Design review of a minibinder against a Phytophthora infestans RXLR effector

An arginine stood at one end of the binding site on this RXLR effector family protein from Phytophthora infestans, a positive charge beside a largely hydrophobic surface. The starting binder had 75 residues and three helices. All structures and effects on binding were computed, not measured.

Target sequence: MGTSERVAILEFMLSTGLVPRTVVNDSLIVVITEKYLNADFVLALSKVADISPEIALEAFQKAVCVGRAEVVKVLLSRYSYPLSLKEEALKRAARTGRHGIVEEMCVGRLVSKRNK

Starting binder sequence: SEEEEEEEREVIRIVRLLLRSLRENVKSPEDKKELKKQFKKQLKKLDEKEHKFLYRLLLSAIDGLEEEIEEEEEE

Co-folded model of the target and the binder:
Amino acid sequence: MGTSERVAILEFMLSTGLVPRTVVNDSLIVVITEKYLNADFVLALSKVADISPEIALEAFQKAVCVGRAEVVKVLLSRYSYPLSLKEEALKRAARTGRHGIVEEMCVGRLVSKRNK
Amino acid sequence: SEEEEEEEREVIRIVRLLLRSLRENVKSPEDKKELKKQFKKQLKKLDEKEHKFLYRLLLSAIDGLEEEIEEEEEE
């Protein structure tokens, strides 16, 4: 309940169109690294027009690096990433035992393609 | 709860970052007036009892915008 109101404040400020793109980009990276800001805040920032492909890429790599599976899920739902990047991230997550990230990458994109 | 308190602190940090950036990058009085109007709308929707610090932060931002607008109009 309180989270939805906090997200609404953030969404409102972003909807003004007056927040500079560089600040939106920096905020996205900060939210990904903060332990207590859940993925709804990432979703709110991702809805802003003009997130550059470069920042979306950085956000994805950061989310995989810090091991936040729910954030990876949001980013995959919002942005398109090169297959080679997703394959590299999947291999890295599997090697480092980040099972939640492996699941999100497989379920969202590969559920119908899983052959065992 | 402790997790809700930590979330609130981190939200406040993000909101302060956004507010500082807006003040540094929003220059025209027209944009400041529009931003003030939008913050006032959001403040009316916010439950002060549940979000006391965020409420106060938005109120402080509105007051700051008013002061800037007044200073610019006096010039």

Round 1 combined Ile14Ala, Leu35Asn and Leu58His, one in each helix, and the computed result was weaker binding. Binder Ile14 had rested against target Val30 and Val31, and Leu35 against target Thr16 and Leu18, while Leu58 grazed target Ile9. No reliable complex emerged, plausibly because hydrophobic side chains had become smaller or polar.

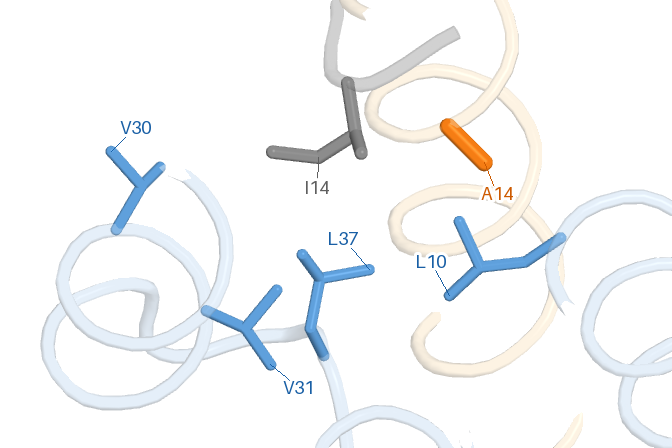
Ile14Ala overlaid on the parent pose near target Leu10, Val30, Val31 and Leu37, with the old side chain gray, the new one orange and target residues blue. In every panel, a dashed line is a polar contact in that particular model; the text counts only contacts that most of the models share.

For the binder carrying Glu6Asp, Val15Ala and Leu46Arg in round 2, predicted association was disfavored relative to the parent sequence. First-helix Glu6 and Val15 had met target Tyr36 and Met13 respectively, and loop residue Leu46 had met target Ile9. The variant could not be placed with confidence, and no single replacement could be blamed.

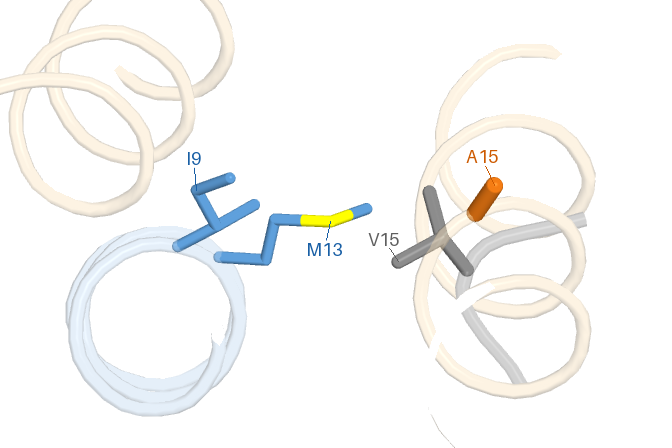
Val15Ala overlaid on the parent pose near target Ile9 and Met13.

The modelled binding outlook for His51Glu, in round 3, was positive. This loop histidine had touched target Gly2, Glu5 and Arg6, hydrogen bonding to Glu5. Glutamate formed a salt bridge with Arg6, which apparently outweighed the like charge of nearby Glu5. The variant became the parent sequence.

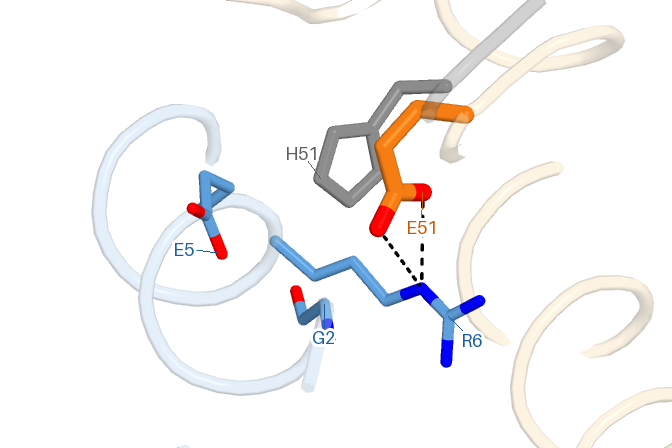
His51Glu with target Gly2, Glu5 and Arg6.

In round 4, Glu10Thr, Val15Met and Leu17Ser seemed to leave predicted affinity far lower. Along the binder's first helix, Glu10 had lain against target Glu34 and Leu37, Val15 against target Met13, and Leu17 just within reach of target Ser27. With no dependable pose, their effects could not be separated.

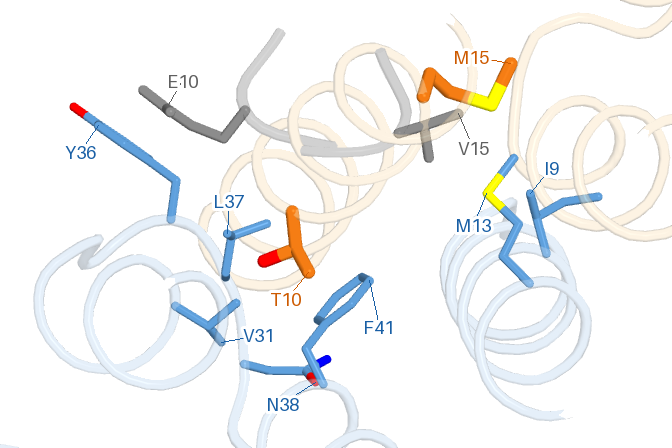
Glu10Thr and Val15Met overlaid on the parent pose near target Ile9, Met13, Tyr36 and Leu37.

Round 5, Ile14Leu, amounted to a predicted improvement and was carried forward. This first-helix side chain switched from target Val30 to target Leu10. Further along, binder Ser21 moved from target Val23 to Val19, and binder Asn25 traded contact with target Pro20 for a hydrogen bond to the backbone of target Leu18. Moving the side chain's branch point probably let the helix settle more favorably.

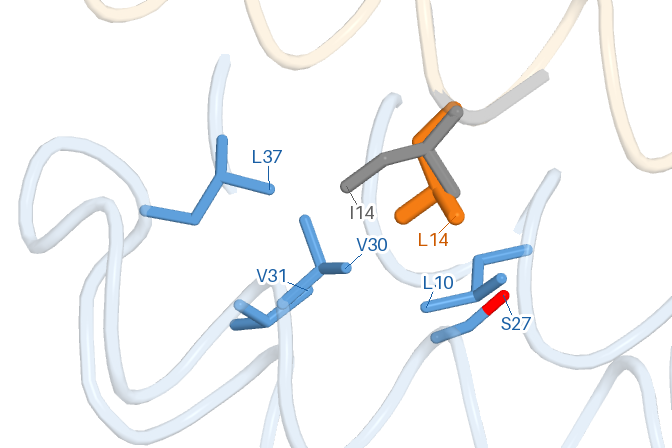
Ile14Leu with target Leu10, Ser27, Val30, Val31 and Leu37.

Given Gln42Phe in round 6, the binder was expected to bind less readily. The second-helix glutamine had touched target Ile9 and Phe12, and the ring added Ala8. However, binder Leu17 and Ser21 lost their contacts with target Val23 and Val19, and the Asn25 hydrogen bond disappeared. Those distant losses may have outweighed the local gain.

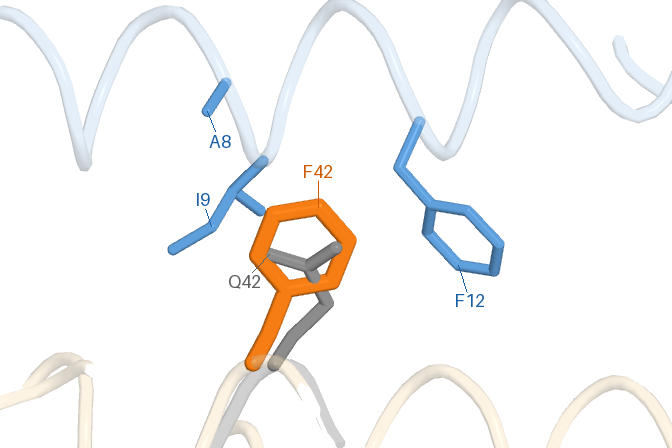
Gln42Phe with target Ala8, Ile9 and Phe12.

Round 7 put Glu6Met, Val15Asn and Leu22Ile into the first helix, and computed binding was much weaker, with no credible pose. Binder Glu6 had touched target Tyr36, and Leu22 had nestled among target Met13, Thr16, Leu18 and Val19. Replacing Val15 with a polar amide beside target Met13 was a plausible cause, though not isolated.

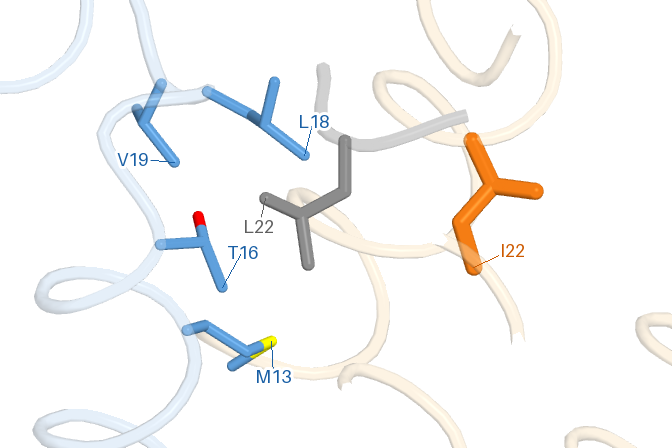
Leu22Ile overlaid on the parent pose near target Met13, Thr16, Leu18 and Val19.

For the binder carrying Glu10Ala in round 8, modelled association was on par with the parent sequence, which was retained. Alanine still touched target Glu34 and Leu37 but no longer reached Tyr36. Relief from the repulsion with Glu34 may have balanced the lost packing.

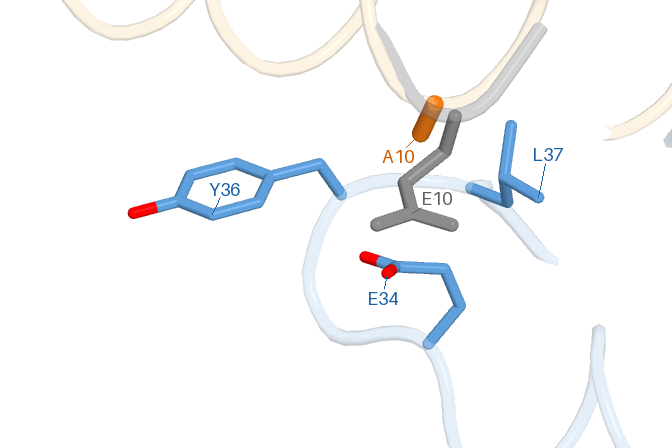
Glu10Ala with target Glu34, Tyr36 and Leu37.

The predicted outlook for Leu57Phe, in round 9, was strongly negative. Neither side chain at this third-helix position made lasting contact with the target, so direct contacts did not explain the result. Binder Leu18 and Ser21 both left target Val19, while Leu14 gained target Ser27 and Val31, suggesting that the larger ring shifted the first helix indirectly.

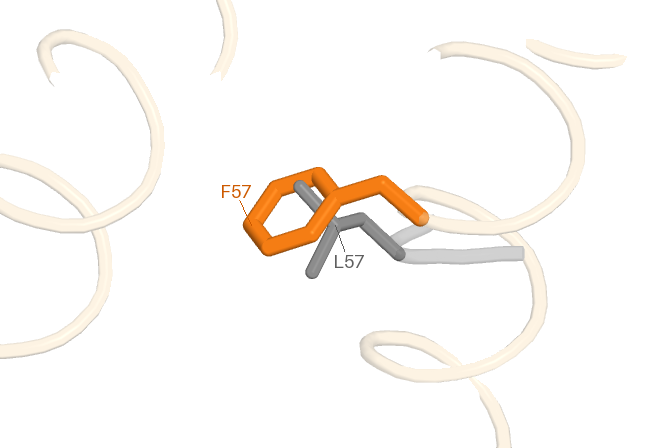
Leu57Phe, with no target residue close enough to be drawn.

Leu35Val, in round 10, appeared to leave modelled affinity much lower. The second-helix leucine had leaned on target Phe12 in the parent sequence, and the variant found no convincing pose. Valine's shorter reach and poorer helix propensity could each have contributed.

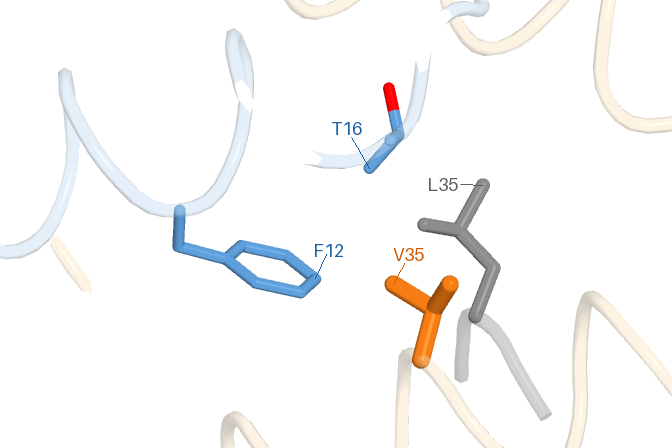
Leu35Val overlaid on the parent pose near target Phe12 and Thr16.

Round 11, Ser21Asn, was a large predicted setback. The serine, late in the first helix, had sat against target Val19. No trustworthy complex was obtained, perhaps because the larger amide did not fit where the two chains approached closely.

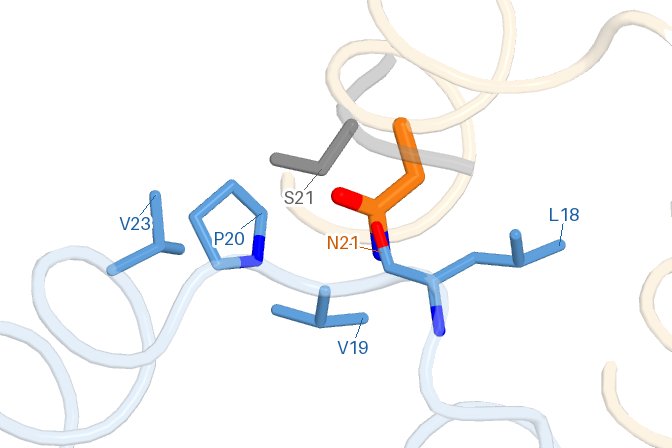
Ser21Asn overlaid on the parent pose near target Leu18, Val19, Pro20 and Val23.

With Glu10Lys, Leu19Ala and Glu51Gln in round 12, the binder was predicted to bind far less readily. Lysine might have complemented target Glu34, but the other replacements removed a first-helix leucine that covered target Met13 and the charge that paired with target Arg6. The pose was too uncertain to say which mattered.

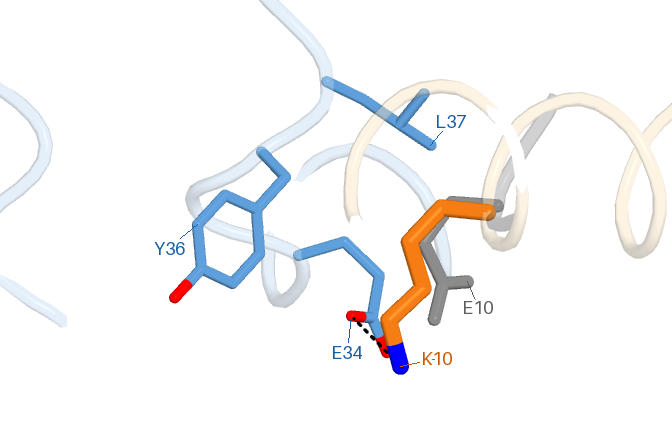
Glu10Lys with target Glu34, Tyr36 and Leu37.

Round 13 combined Leu22Ile, Glu51Asn and Glu75Gln, and computed binding was tighter, making this the parent sequence. Binder Ile22 kept target Met13, Leu18 and Val19 but released Thr16. Asn51 exchanged the salt bridge for hydrogen bonds to target Glu5 and Arg6, and the backbone of binder Glu50 also bonded to Arg6. Terminal position 75 had no persistent target contact before or after. A neutral amide engaging both target charges was an attractive explanation, but the gain belonged to the replacements as a group.

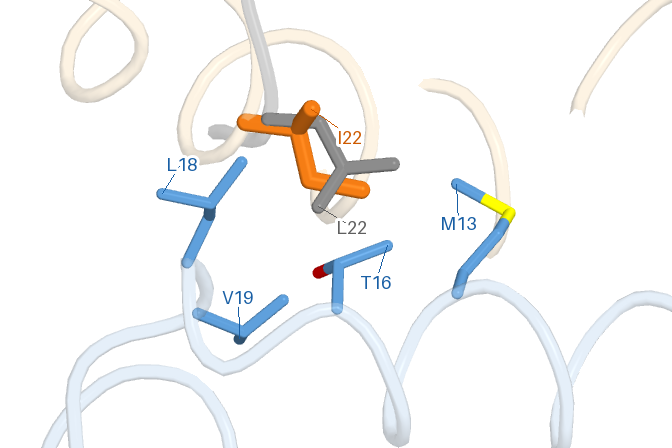
Leu22Ile with target Met13, Thr16, Leu18 and Val19.

For the binder carrying Asn51Met in round 14, predicted association was strongly disfavored relative to the parent sequence. Methionine could not reproduce the amide's hydrogen bonds to target Glu5 and Arg6, and no reliable pose remained. This charged end of the site seemed to need a polar partner.

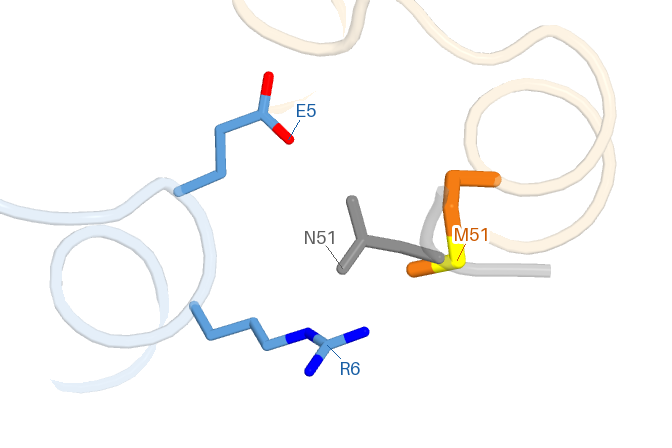
Asn51Met overlaid on the parent pose near target Glu5 and Arg6.

The computed outlook for Glu7Arg, Leu35Val and Gln42Phe, in round 15, was negative. On the first helix, Arg7 kept contact with target Tyr36 but lost the salt bridge to target Arg6, although binder Glu8 formed one instead. Val35 only brushed target Leu18, where leucine had also brushed Phe12 and Thr16. Phe42 extended its contact from target Phe12 to Ala8 and Ile9.

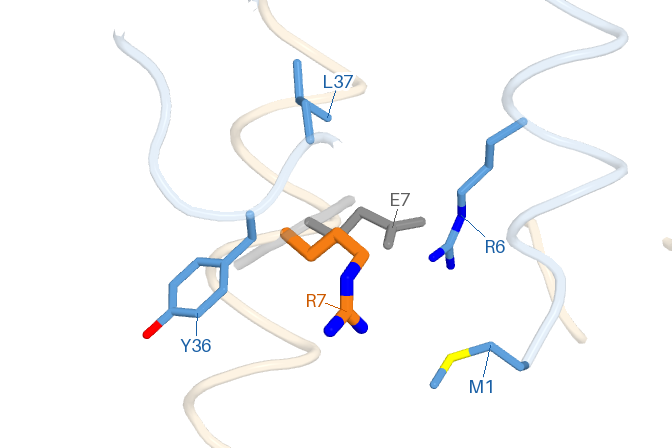
Glu7Arg with target Met1, Arg6, Tyr36 and Leu37.

In round 16, Gln42Phe alone seemed to leave predicted affinity about where it was, and it was not kept. The ring again reached target Ala8, Ile9 and Phe12, but the hydrogen bonds from binder Asn25 and Glu50 were lost, possibly cancelling the benefit. This pointed to Glu7Arg, Leu35Val or both as the likelier trouble in round 15.

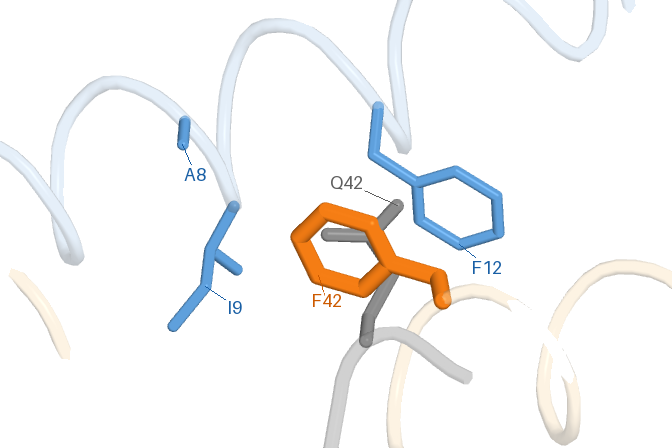
Gln42Phe with target Ala8, Ile9 and Phe12.

The best design came from round 13 and was predicted to bind far better than the start, with a confidently modelled interface. Its net replacements were Ile14Leu, Leu22Ile, His51Asn and Glu75Gln.

Final binder sequence: SEEEEEEEREVIRLVRLLLRSIRENVKSPEDKKELKKQFKKQLKKLDEKENKFLYRLLLSAIDGLEEEIEEEEEQ

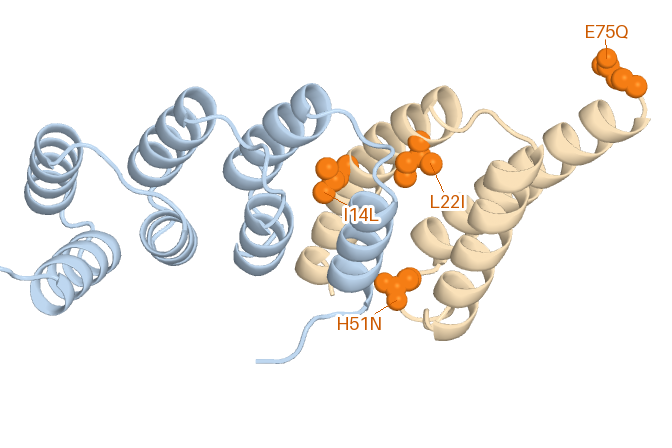
The final complex, with the target pale blue, the binder pale orange and the side chains that differ from the start as orange spheres.

The predictions favored a hydrophobic face on the binder's first helix, with Val11 against target Phe41, Leu14 against target Leu10, and Val15, Leu18, Leu19 and Ile22 around target Met13. Binder Asn25 bonded to the backbone of target Leu18, while Gln38, Phe39 and Gln42 covered target Phe12. Around target Arg6, they favored polar partners, namely an acid at binder position 7 and asparagine or glutamate at 51. They disfavored methionine at 51, asparagine in place of the small Ser21, valine at 35 and phenylalanine at 57, even though that last position lay off the interface. Binder position 10 tolerated alanine, and phenylalanine at 42 added local packing without improving predicted binding.